Target, tRNA(adenine(34)) deaminase from Desulfobacterales: MQQHDRDEAFMGAALGQAEKALEAGEFPVGCVIAAHPEIVASGGRRASSGPAANEIDHAEITALKRLYESRYPGSRRELTMYVTMEPCLMCYGAALIAGIGRIVYAYEDVMGGGTACRLEVLAPLYKNAEIRIIPHVLREQSLALFCRFFSDPQNTYLQGTLLAEYTLCQK

Starting nanobody (VHH): QLQLVESGGGLVQAGGSLRLSCTASGSSDFMGWFRQGPGKEREFVAYILRYFGITYYADSVKGRFTISRDNAKNTLYLQMNSLKSEDTAVYYCAALGEFEYISYLVWGKGTRVTVSS

Modelled complex:
């Protein structure tokens, strides 16, 4: 399977996780971590709403924790993390520390995206990281889920923010 | 463990139509079709998401193929119209399975489609 077709197939799986989060009333971010042809870990955004809400339980963090719990035996540099929204700085840092070799994301996060962080000016752990970032794979499909989320007045997470305004202006 | 069974393949004349089915042993958040033509790599065809009907099609089939699913029957469909010889392939159903919070891609055995000119 060509790399392009692999990226679209695995992003489709990440979108499945995002849609599941949306159905549960959560911010629709999904993540899968793959070693072609296998998915080795996955996660969806949790705790974006309700009394136990927090800003740590991102889809990428859940997927990375599950990767460690799986005790994946191969090189983590061979892994690709597919995520339906551009990773924030926290999640980008977590992927770097985990040694993930490649990040593919669908929808840019104009408010909180972290993948433009200049690693070359950081400590050796990050400066020496060899990571590739592939933006905008299945962007329109991910955008559709965020449009659904922000268009529903019962969803309060991030309403009125730059991200919400940017997202809804594209519809 | 999630199991997938494809059906509906066969021989069809160019310009004709065929409908593939894939029955899953349980629900899945992601279901899709892939195909492998003679001497070619397996390629993506289409997928459909579980809840809101979000679909995506490879450029080579866009406008000719329609993916759909019946969640009550755990069944995925591919309606193939205006078939061309280039559509000759083994068609595989794929779905996202879960075990102990780990997701993995599950494949069917495939169903053969031959388009004669």
């Amino acid at each position: 399977m060509q790399q392009h077709d692999r990226d679209e197939a695995f992003m489709g799986a990440a979108l499945g996780q995002a849609e599941k989060a949306l159905e549960a009333g959560e911010f629709p971010v999904g993540c899968v971590i793959a070693a072609h042809p296998e998915i080795v870990a996955s996660g969806g955004r949790r705790a974006s709403s309700g009394p136990a809400a927090n800003e740590i339980d991102h889809a990428e963090i859940t997927a990375l924790k599950r990767l460690y719990e799986s005790r994946y035996p191969g090189s983590r540099r061979e892994l690709t993390m597919y995520v339906t929204m551009e990773p924030c700085l926290m999640c980008y840092g977590a992927a770097l520390i985990a040694g993930i070799g490649r990040i593919v994301y669908a929808y840019e996060d104009v408010m909180g995206g972290g993948t433009a962080c200049r690693l070359e000016v950081l400590a050796p752990l990050y400066k020496n990281a060899e990571i590739r970032i592939i933006p905008h794979v299945l962007r329109e499909q991910s955008l559709a889920l965020f449009c659904r989320f922000f268009s529903d007045p019962q969803n309060t997470y991030l309403q009125g923010t730059l991200l919400a305004e940017y997202t809804l202006c594209q519809k | 463990q999630l199991q997938l069974v494809e059906s509906g393949g066969g021989l069809v004349q160019a310009g004709g139509s065929l409908r593939l089915s894939c029955t899953a042993s349980g629900s899945s958040d992601f279901m899709g079709w892939f195909r492998q033509g003679p001497g070619k790599e397996r390629e993506f065809v289409a997928y459909i998401l579980r809840y809101f009907g979000i679909t995506y099609y490879a450029d080579s089939v866009k406008g000719r193929f329609t993916i759909s699913r019946d969640n009550a029957k755990n069944t995925l469909y591919l309606q193939m119209n205006s078939l061309k010889s280039e559509d000759t392939a083994v068609y595989y159903c794929a779905a996202l399975g879960e075990f102990e919070y780990i997701s993995y891609l599950v494949w069917g055995k495939g169903t053969r489609v031959t388009v004669s000119s």

The site centred on the target's first helix, where small residues (Ala9, Gly12, Ala13, Gly16) formed a flat face leading to the charged Glu19, Lys20 and Glu23. Target Leu138, Gln141, Leu145 and Arg148 lined one side, and Ile39 and Ser42 the other. Numbering is sequential along each chain and follows no antibody scheme. All structures and outcomes here were computed, not measured. Each mutant was made from, and compared with, the current lead, initially the starting nanobody.

The first mutant changed binder phenylalanine 52 to tyrosine and tyrosine 104 to tryptophan. Phe52 had rested against target Glu19, Leu22 and Arg148, while Tyr104 grazed Ile39. The pair underperformed in silico. No reliable binding pose emerged, so it was unclear which enlargement was unwelcome.

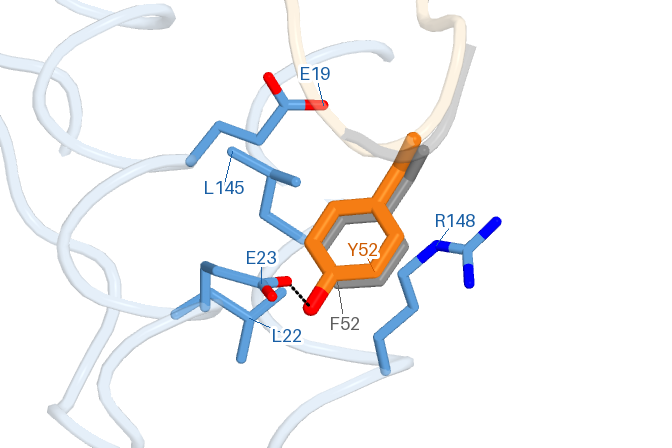
Phenylalanine 52 (gray) to tyrosine (orange), with target Glu19, Leu22 and Arg148 in blue. Here and below, any dashes link polar atoms that lie close in one sampled model; the text goes by what most predictions agree on, which may be fewer bonds.

Next, phenylalanine 30 went to tyrosine and phenylalanine 52 to leucine. Phe30 had covered target Gly12 and Ala13, and Phe52, besides its packing, had hydrogen-bonded to Glu19 through its backbone. The mutations were predicted to boost binding, and this became the current lead. Tyr30 kept its packing and added a hydrogen bond to the target's Ala9 backbone, which small side chains leave accessible. Leu52 gave up only target Leu22. The new bond may have helped, though neither mutation was tested alone.

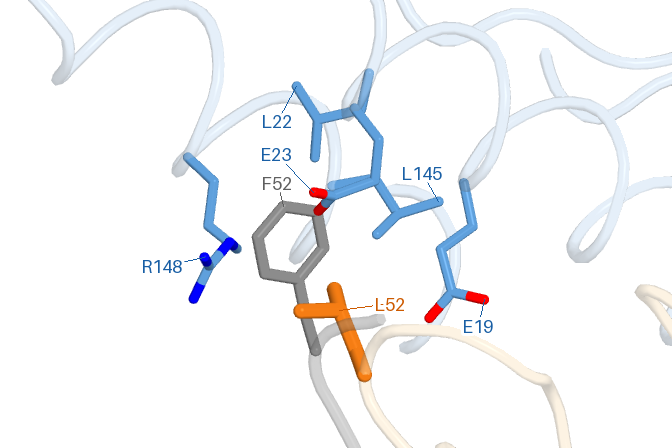
Phenylalanine 52 to leucine, beside target Glu19, Leu22 and Arg148.

Aspartate 29 to asparagine was paired with leucine 96 to phenylalanine. Asp29 had formed a salt bridge with target Lys20, and Leu96 had leaned on Ile39. The result was a predicted loss. The nanobody could not be placed with confidence, and either the missing charge or the bulkier ring might have been responsible.

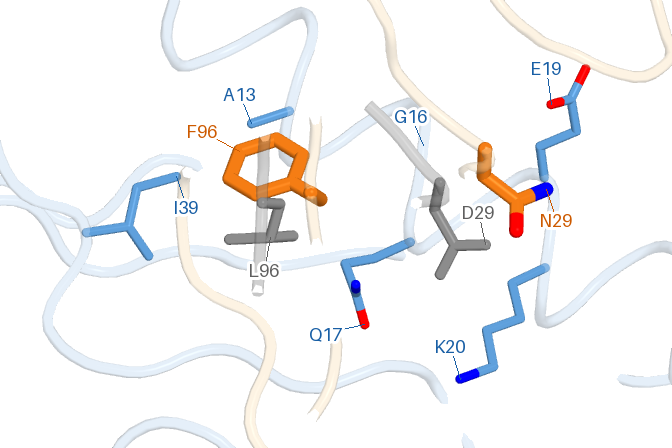
Leucine 96 to phenylalanine and aspartate 29 to asparagine, with target Gly16, Lys20 and Ile39.

Leucine 96 to phenylalanine was also combined with glutamate 100 to glycine. Leu96 had touched target Ile39, whereas Glu100 had no consistent partner. This mutant underperformed badly in silico and had no dependable pose. Two losses sharing Phe96 suggested that the ring fitted poorly there.

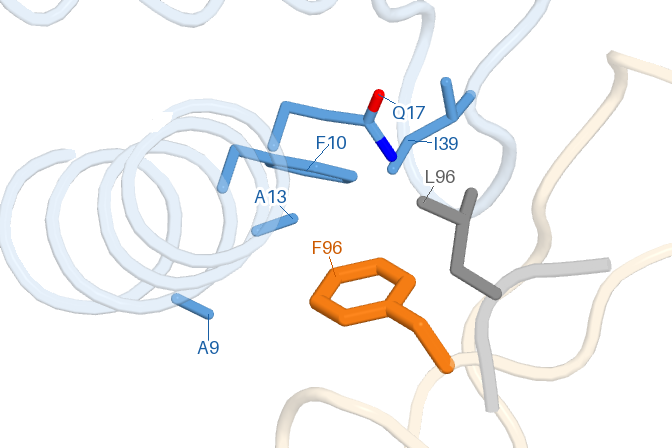
Leucine 96 to phenylalanine, near target Ala13, Gln17 and Ile39.

A triple mutant took aspartate 29 to asparagine, tyrosine 101 to glycine and isoleucine 102 to lysine. Asp29 had paired with target Lys20, Tyr101 had brushed Arg66 and Glu69, and Ile102 had lain against Ser70. A predicted gain made it the current lead. Asn29 packed against target Gly16 and Lys20 and hydrogen-bonded to Glu19 and Glu23, while binder Arg50 gained a salt bridge to Glu23. Gly101 and Lys102 hardly reached the target. An amide can donate hydrogen bonds to glutamates that an aspartate would repel, which may have contributed.

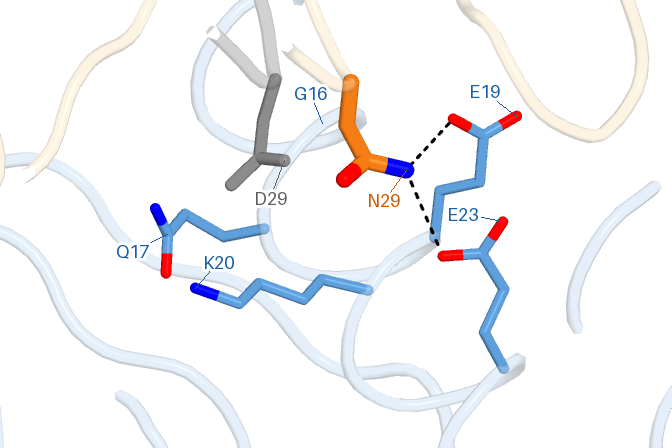
Aspartate 29 to asparagine, among target Glu19, Lys20 and Glu23.

Arginine 50 to glutamine came with tyrosine 56 to tryptophan. Arg50 had made the salt bridge to target Glu23, and Tyr56 had hydrogen-bonded to Glu8 and touched Leu138. Predicted binding diminished. Trp56 retained those contacts and added target Gln141, but Gln50 lost the bridge, and binder Asn29 lost its bonds to both glutamates. The weakened polar network was the likely cost.

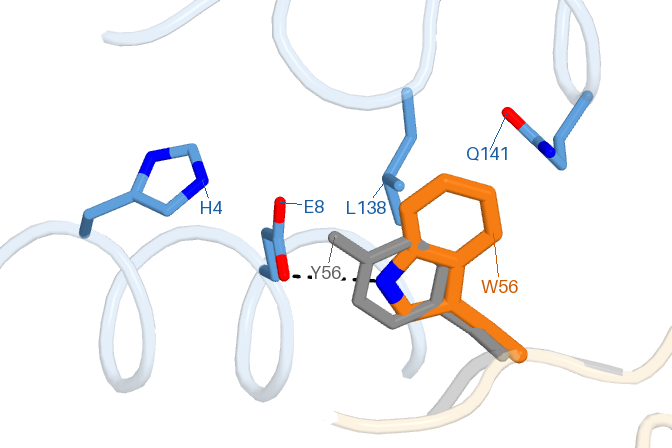
Tyrosine 56 to tryptophan, with target Glu8, Leu138 and Gln141.

Another mutant changed leucine 52 to phenylalanine, glycine 101 to tyrosine and lysine 102 to proline. Leu52 had contacted target Leu145 and, through its backbone, Glu19; the other two had skimmed Arg66 and Ser70. The predicted loss was large, with no trustworthy pose. Since both aromatic residues had been accommodated in the starting nanobody, proline's restriction of the loop was a plausible cause.

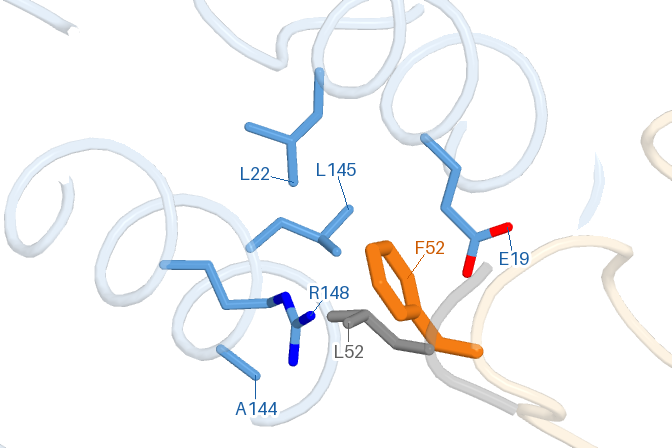
Leucine 52 to phenylalanine, near target Glu19, Leu145 and Arg148.

Tyrosine 30 and tyrosine 104 were each mutated to arginine. Tyr30 had lain over target Gly12 and Ala13 while bonding to the Ala9 backbone, and Tyr104 had only just reached Ile39. In silico, the mutant underperformed by a wide margin. Its placement was uncertain, but a flexible, charged side chain would probably cover the flat helix face less well than a ring.

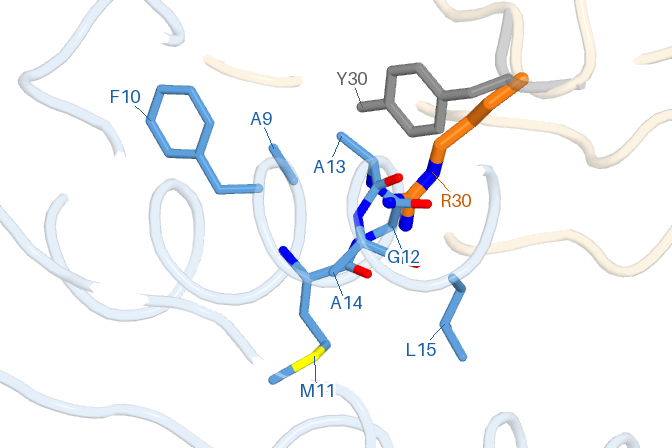
Tyrosine 30 to arginine, overlaid on the earlier design's pose, with target Ala9, Gly12 and Ala13.

Isoleucine 54 to phenylalanine was tried with tyrosine 104 to serine. Ile54 had packed against target Gln141, and Tyr104 had made glancing contact with Ile39. The mutant strongly outperformed the current lead in silico and replaced it. Phe54 spanned target Leu138 and Gln141, while Ser104 had no lasting contact. Elsewhere, binder Tyr47 left target Leu138, settled on Ala9 and hydrogen-bonded to the Glu8 backbone. The larger ring may have filled this flank better and repositioned its neighbour, although Ser104 could also have contributed.

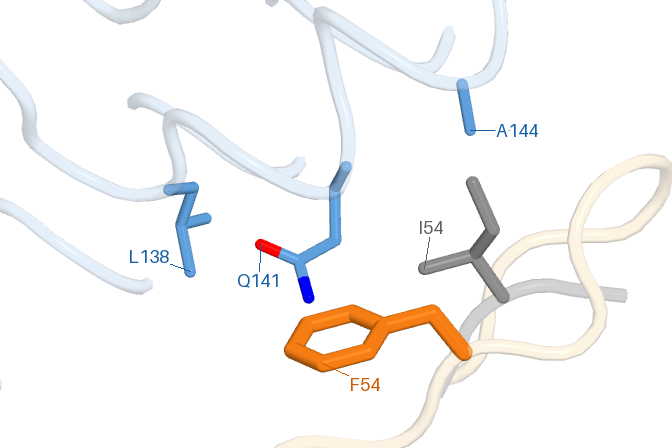
Isoleucine 54 to phenylalanine, with target Leu138, Gln141 and Ala144.

Phenylalanine 54 to isoleucine was then coupled with glycine 97 to serine. Phe54 had covered target Leu138 and Gln141, and Gly97 had no regular partner. A large predicted loss followed. Ile54 reached only Gln141, Ser97 found no stable contact, and binder Tyr47 returned to target Leu138, giving up its Glu8 bond. With Ser104 still present, this pointed to the ring at 54 as important.

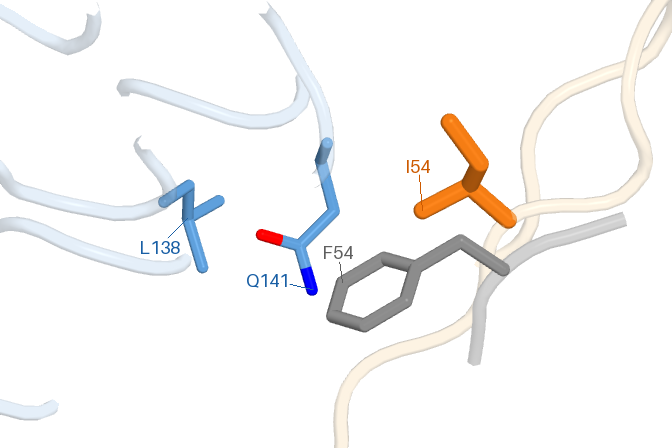
Phenylalanine 54 to isoleucine, beside target Leu138 and Gln141.

The next mutations were asparagine 29 to tryptophan, tyrosine 47 to isoleucine and phenylalanine 54 to threonine. Asn29 had bonded to target Glu19 and Glu23, Tyr47 to the Glu8 backbone, and Phe54 had rested on Leu138 and Gln141. Together they were predicted to diminish binding sharply. No convincing complex was obtained, so the loss could not be apportioned.

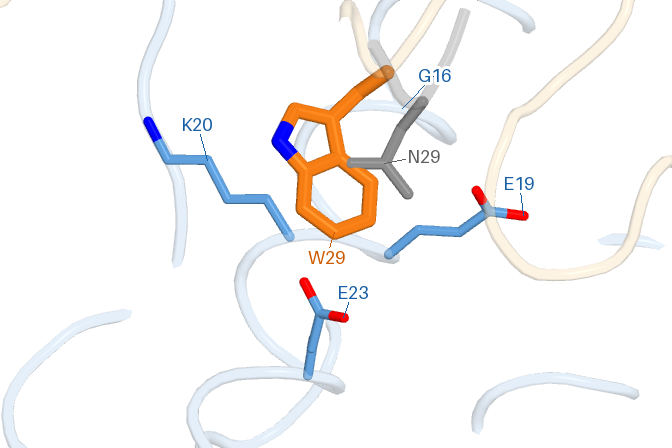
Asparagine 29 to tryptophan, with target Glu19, Lys20 and Glu23.

Phenylalanine 54 to isoleucine was also tested with phenylalanine 99 to tyrosine and glutamate 100 to glycine. Of these, only Phe54 had steadily touched the target, at Leu138 and Gln141. The combination underperformed heavily in silico. Tyr99 and Gly100 remained unengaged, Ile54 lost target Leu138, and binder Tyr47 again lost its Glu8 bond. The same shift with different companion mutations strengthened the case for Phe54.

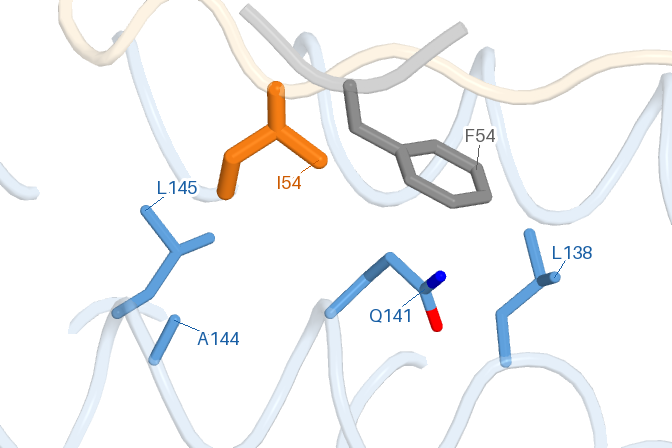
Phenylalanine 54 to isoleucine, with target Leu138, Gln141 and Leu145.

Tyrosine 30 to asparagine accompanied phenylalanine 54 to isoleucine. Tyr30 had engaged target Ala9, Gly12 and Ala13, and Phe54 the patch at Leu138 and Gln141. Predicted binding fell steeply. The pose was unresolved, perhaps because removing both rings left too little packing surface.

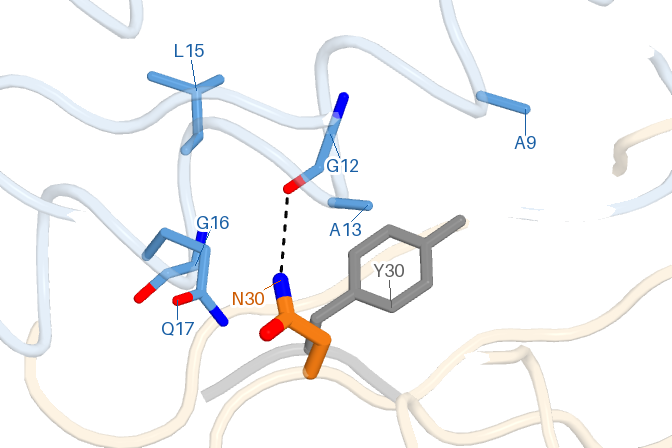
Tyrosine 30 to asparagine, over target Ala9, Gly12 and Ala13.

In another pair, tyrosine 47 went to leucine and leucine 96 to glutamine. Tyr47 had bonded to the target's Glu8 backbone and covered Ala9 and Gly12, while Leu96 by now lay against Gly16 and Gln17. This gave a large predicted loss. Leu47 scarcely met the helix, Gln96 kept only Gln17, and binder Asn29 lost its bond to target Glu23. Leucine probably lacked the reach needed at 47, and had no hydroxyl to offer.

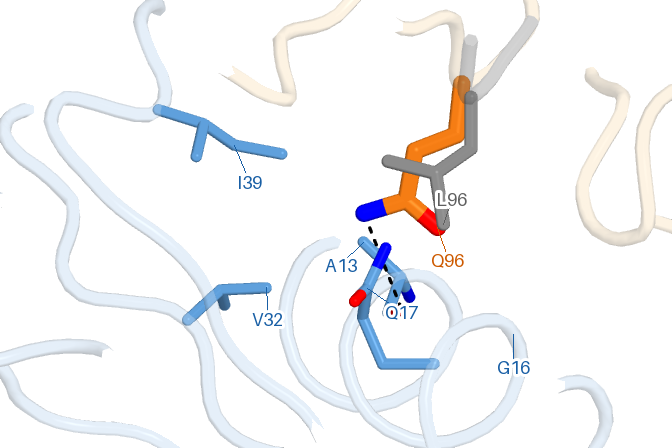
Leucine 96 to glutamine, near target Gly16, Gln17 and Ile39.

Asparagine 29 to lysine was combined with tyrosine 47 to leucine. Asn29 had hydrogen-bonded to target Glu19 and Glu23, and Tyr47 to the Glu8 backbone. The mutant greatly underperformed in silico and yielded no reliable pose. Lysine might have been repelled by target Lys20, but Leu47 had already featured in a large loss.

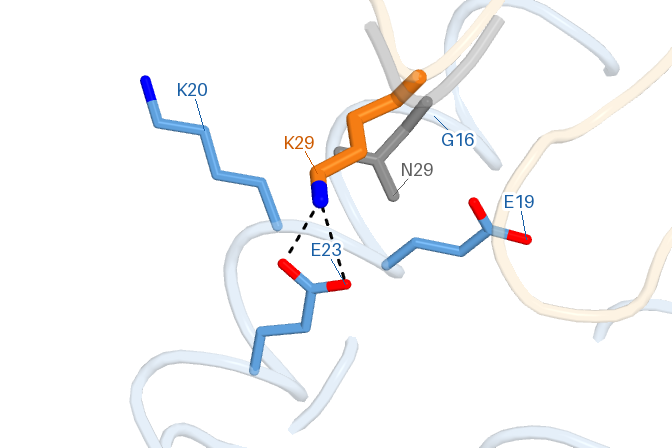
Asparagine 29 to lysine, among target Glu19, Lys20 and Glu23.

Asparagine 29 to arginine, arginine 50 to glycine and leucine 52 to glutamate came together. All three original residues had bonded to target Glu19 or Glu23, and Leu52 had also touched Gln141 and Leu145. Binding was predicted to diminish severely. No pose was secure, though removing a positive charge and adding a negative one near the target's glutamates was probably unfavorable.

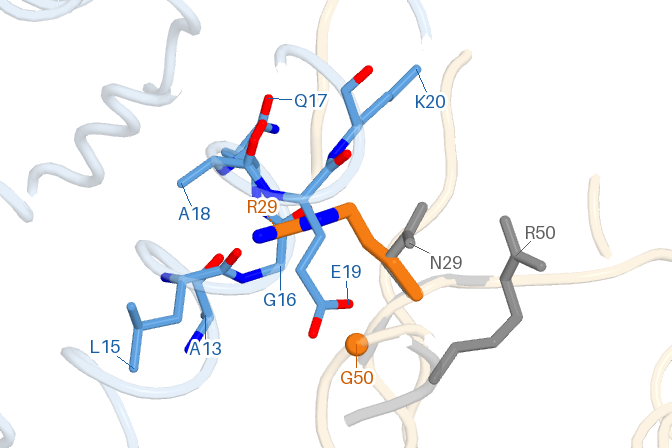
Asparagine 29 to arginine and arginine 50 to glycine, overlaid on the earlier design's pose, with target Gly16, Glu19 and Lys20.

Leucine 52 to proline was paired with serine 103 to tyrosine. Leu52's backbone had bonded to target Glu19, while Ser103 had bonded to Gln17 and, through its backbone, Ser42. The outcome was a major predicted loss, without a well-defined complex. Proline cannot donate a backbone hydrogen bond and tyrosine is much bulkier than serine, so either could have been disruptive.

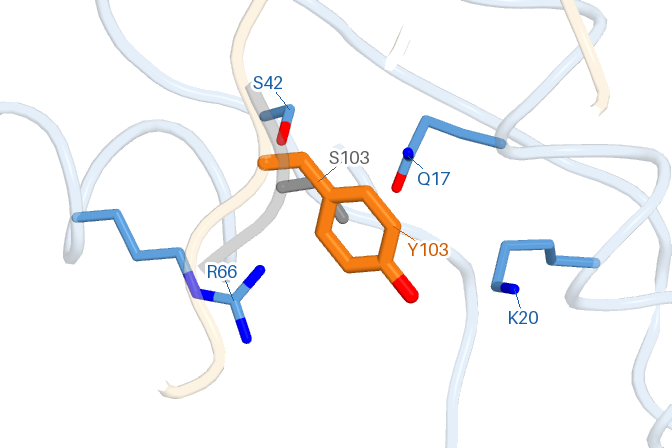
Serine 103 to tyrosine, with target Gln17, Lys20 and Ser42.

Asparagine 29 to aspartate was tested with phenylalanine 54 to isoleucine. Asn29 had linked target Glu19 and Glu23, and Phe54 had covered Leu138 and Gln141. The mutant underperformed in silico. Asp29 regained the salt bridge to target Lys20 and bonded to Gln17, but Ile54 made only faint contact. Binder Arg50 lost its bridge to Glu23, and binder Tyr47 its Glu8 bond. The loss was milder than in the other returns to Ile54, so aspartate's contacts may have partly compensated.

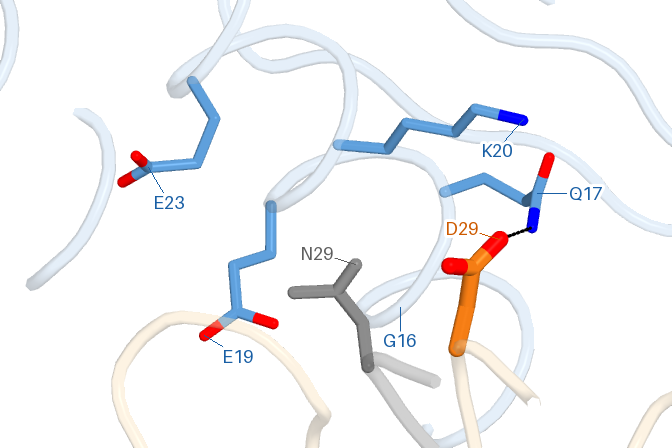
Asparagine 29 to aspartate, with target Gln17, Glu19 and Lys20.

The best design overall was the mutant that introduced Phe54 and Ser104: QLQLVESGGGLVQAGGSLRLSCTASGSSNYMGWFRQGPGKEREFVAYILRYLGFTYYADSVKGRFTISRDNAKNTLYLQMNSLKSEDTAVYYCAALGEFEGKSSLVWGKGTRVTVSS

It also carried Asn29, Tyr30, Leu52, Gly101 and Lys102 from earlier leads. It far outperformed the starting nanobody in silico, with a confidently predicted interface.

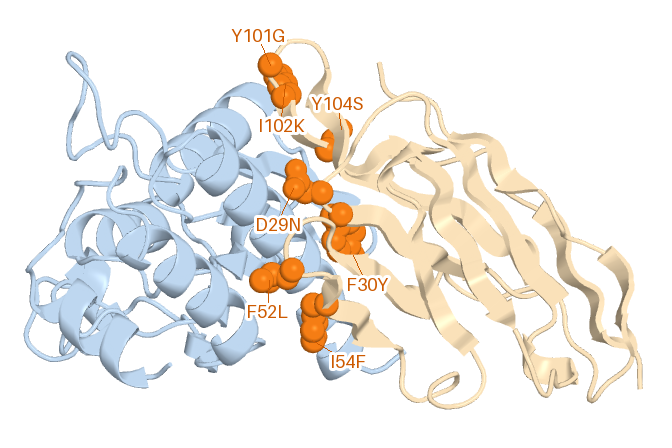
The final complex, with the target pale blue, the binder pale orange and side chains that differ from the start as orange spheres.

The predictions favored aromatic side chains at binder positions 30, 47 and 54. Tyrosines at 30 and 47 covered the small residues of the target's first helix and hydrogen-bonded to its backbone. Phenylalanine at 54, the best-supported choice, covered target Leu138 and Gln141. At target Glu19 and Glu23, they favored hydrogen-bond donors and a complementary charge: binder Asn29, Arg50 and the backbones of Tyr51 and Leu52, although aspartate at 29 remained a plausible alternative. Binder Leu96 and a small, polar Ser103 suited the surface around target Gln17, while positions 102 and 104 contributed no steady contact.

The predictions disfavored mutants that removed the rings at binder 30, 47 or 54, removed the charge at 50, put long or bulky side chains at 29, placed rings at 96 or 103, or introduced proline or glutamate at 52. Because every mutant carried several mutations, these preferences were inferred from combinations and modelled contacts.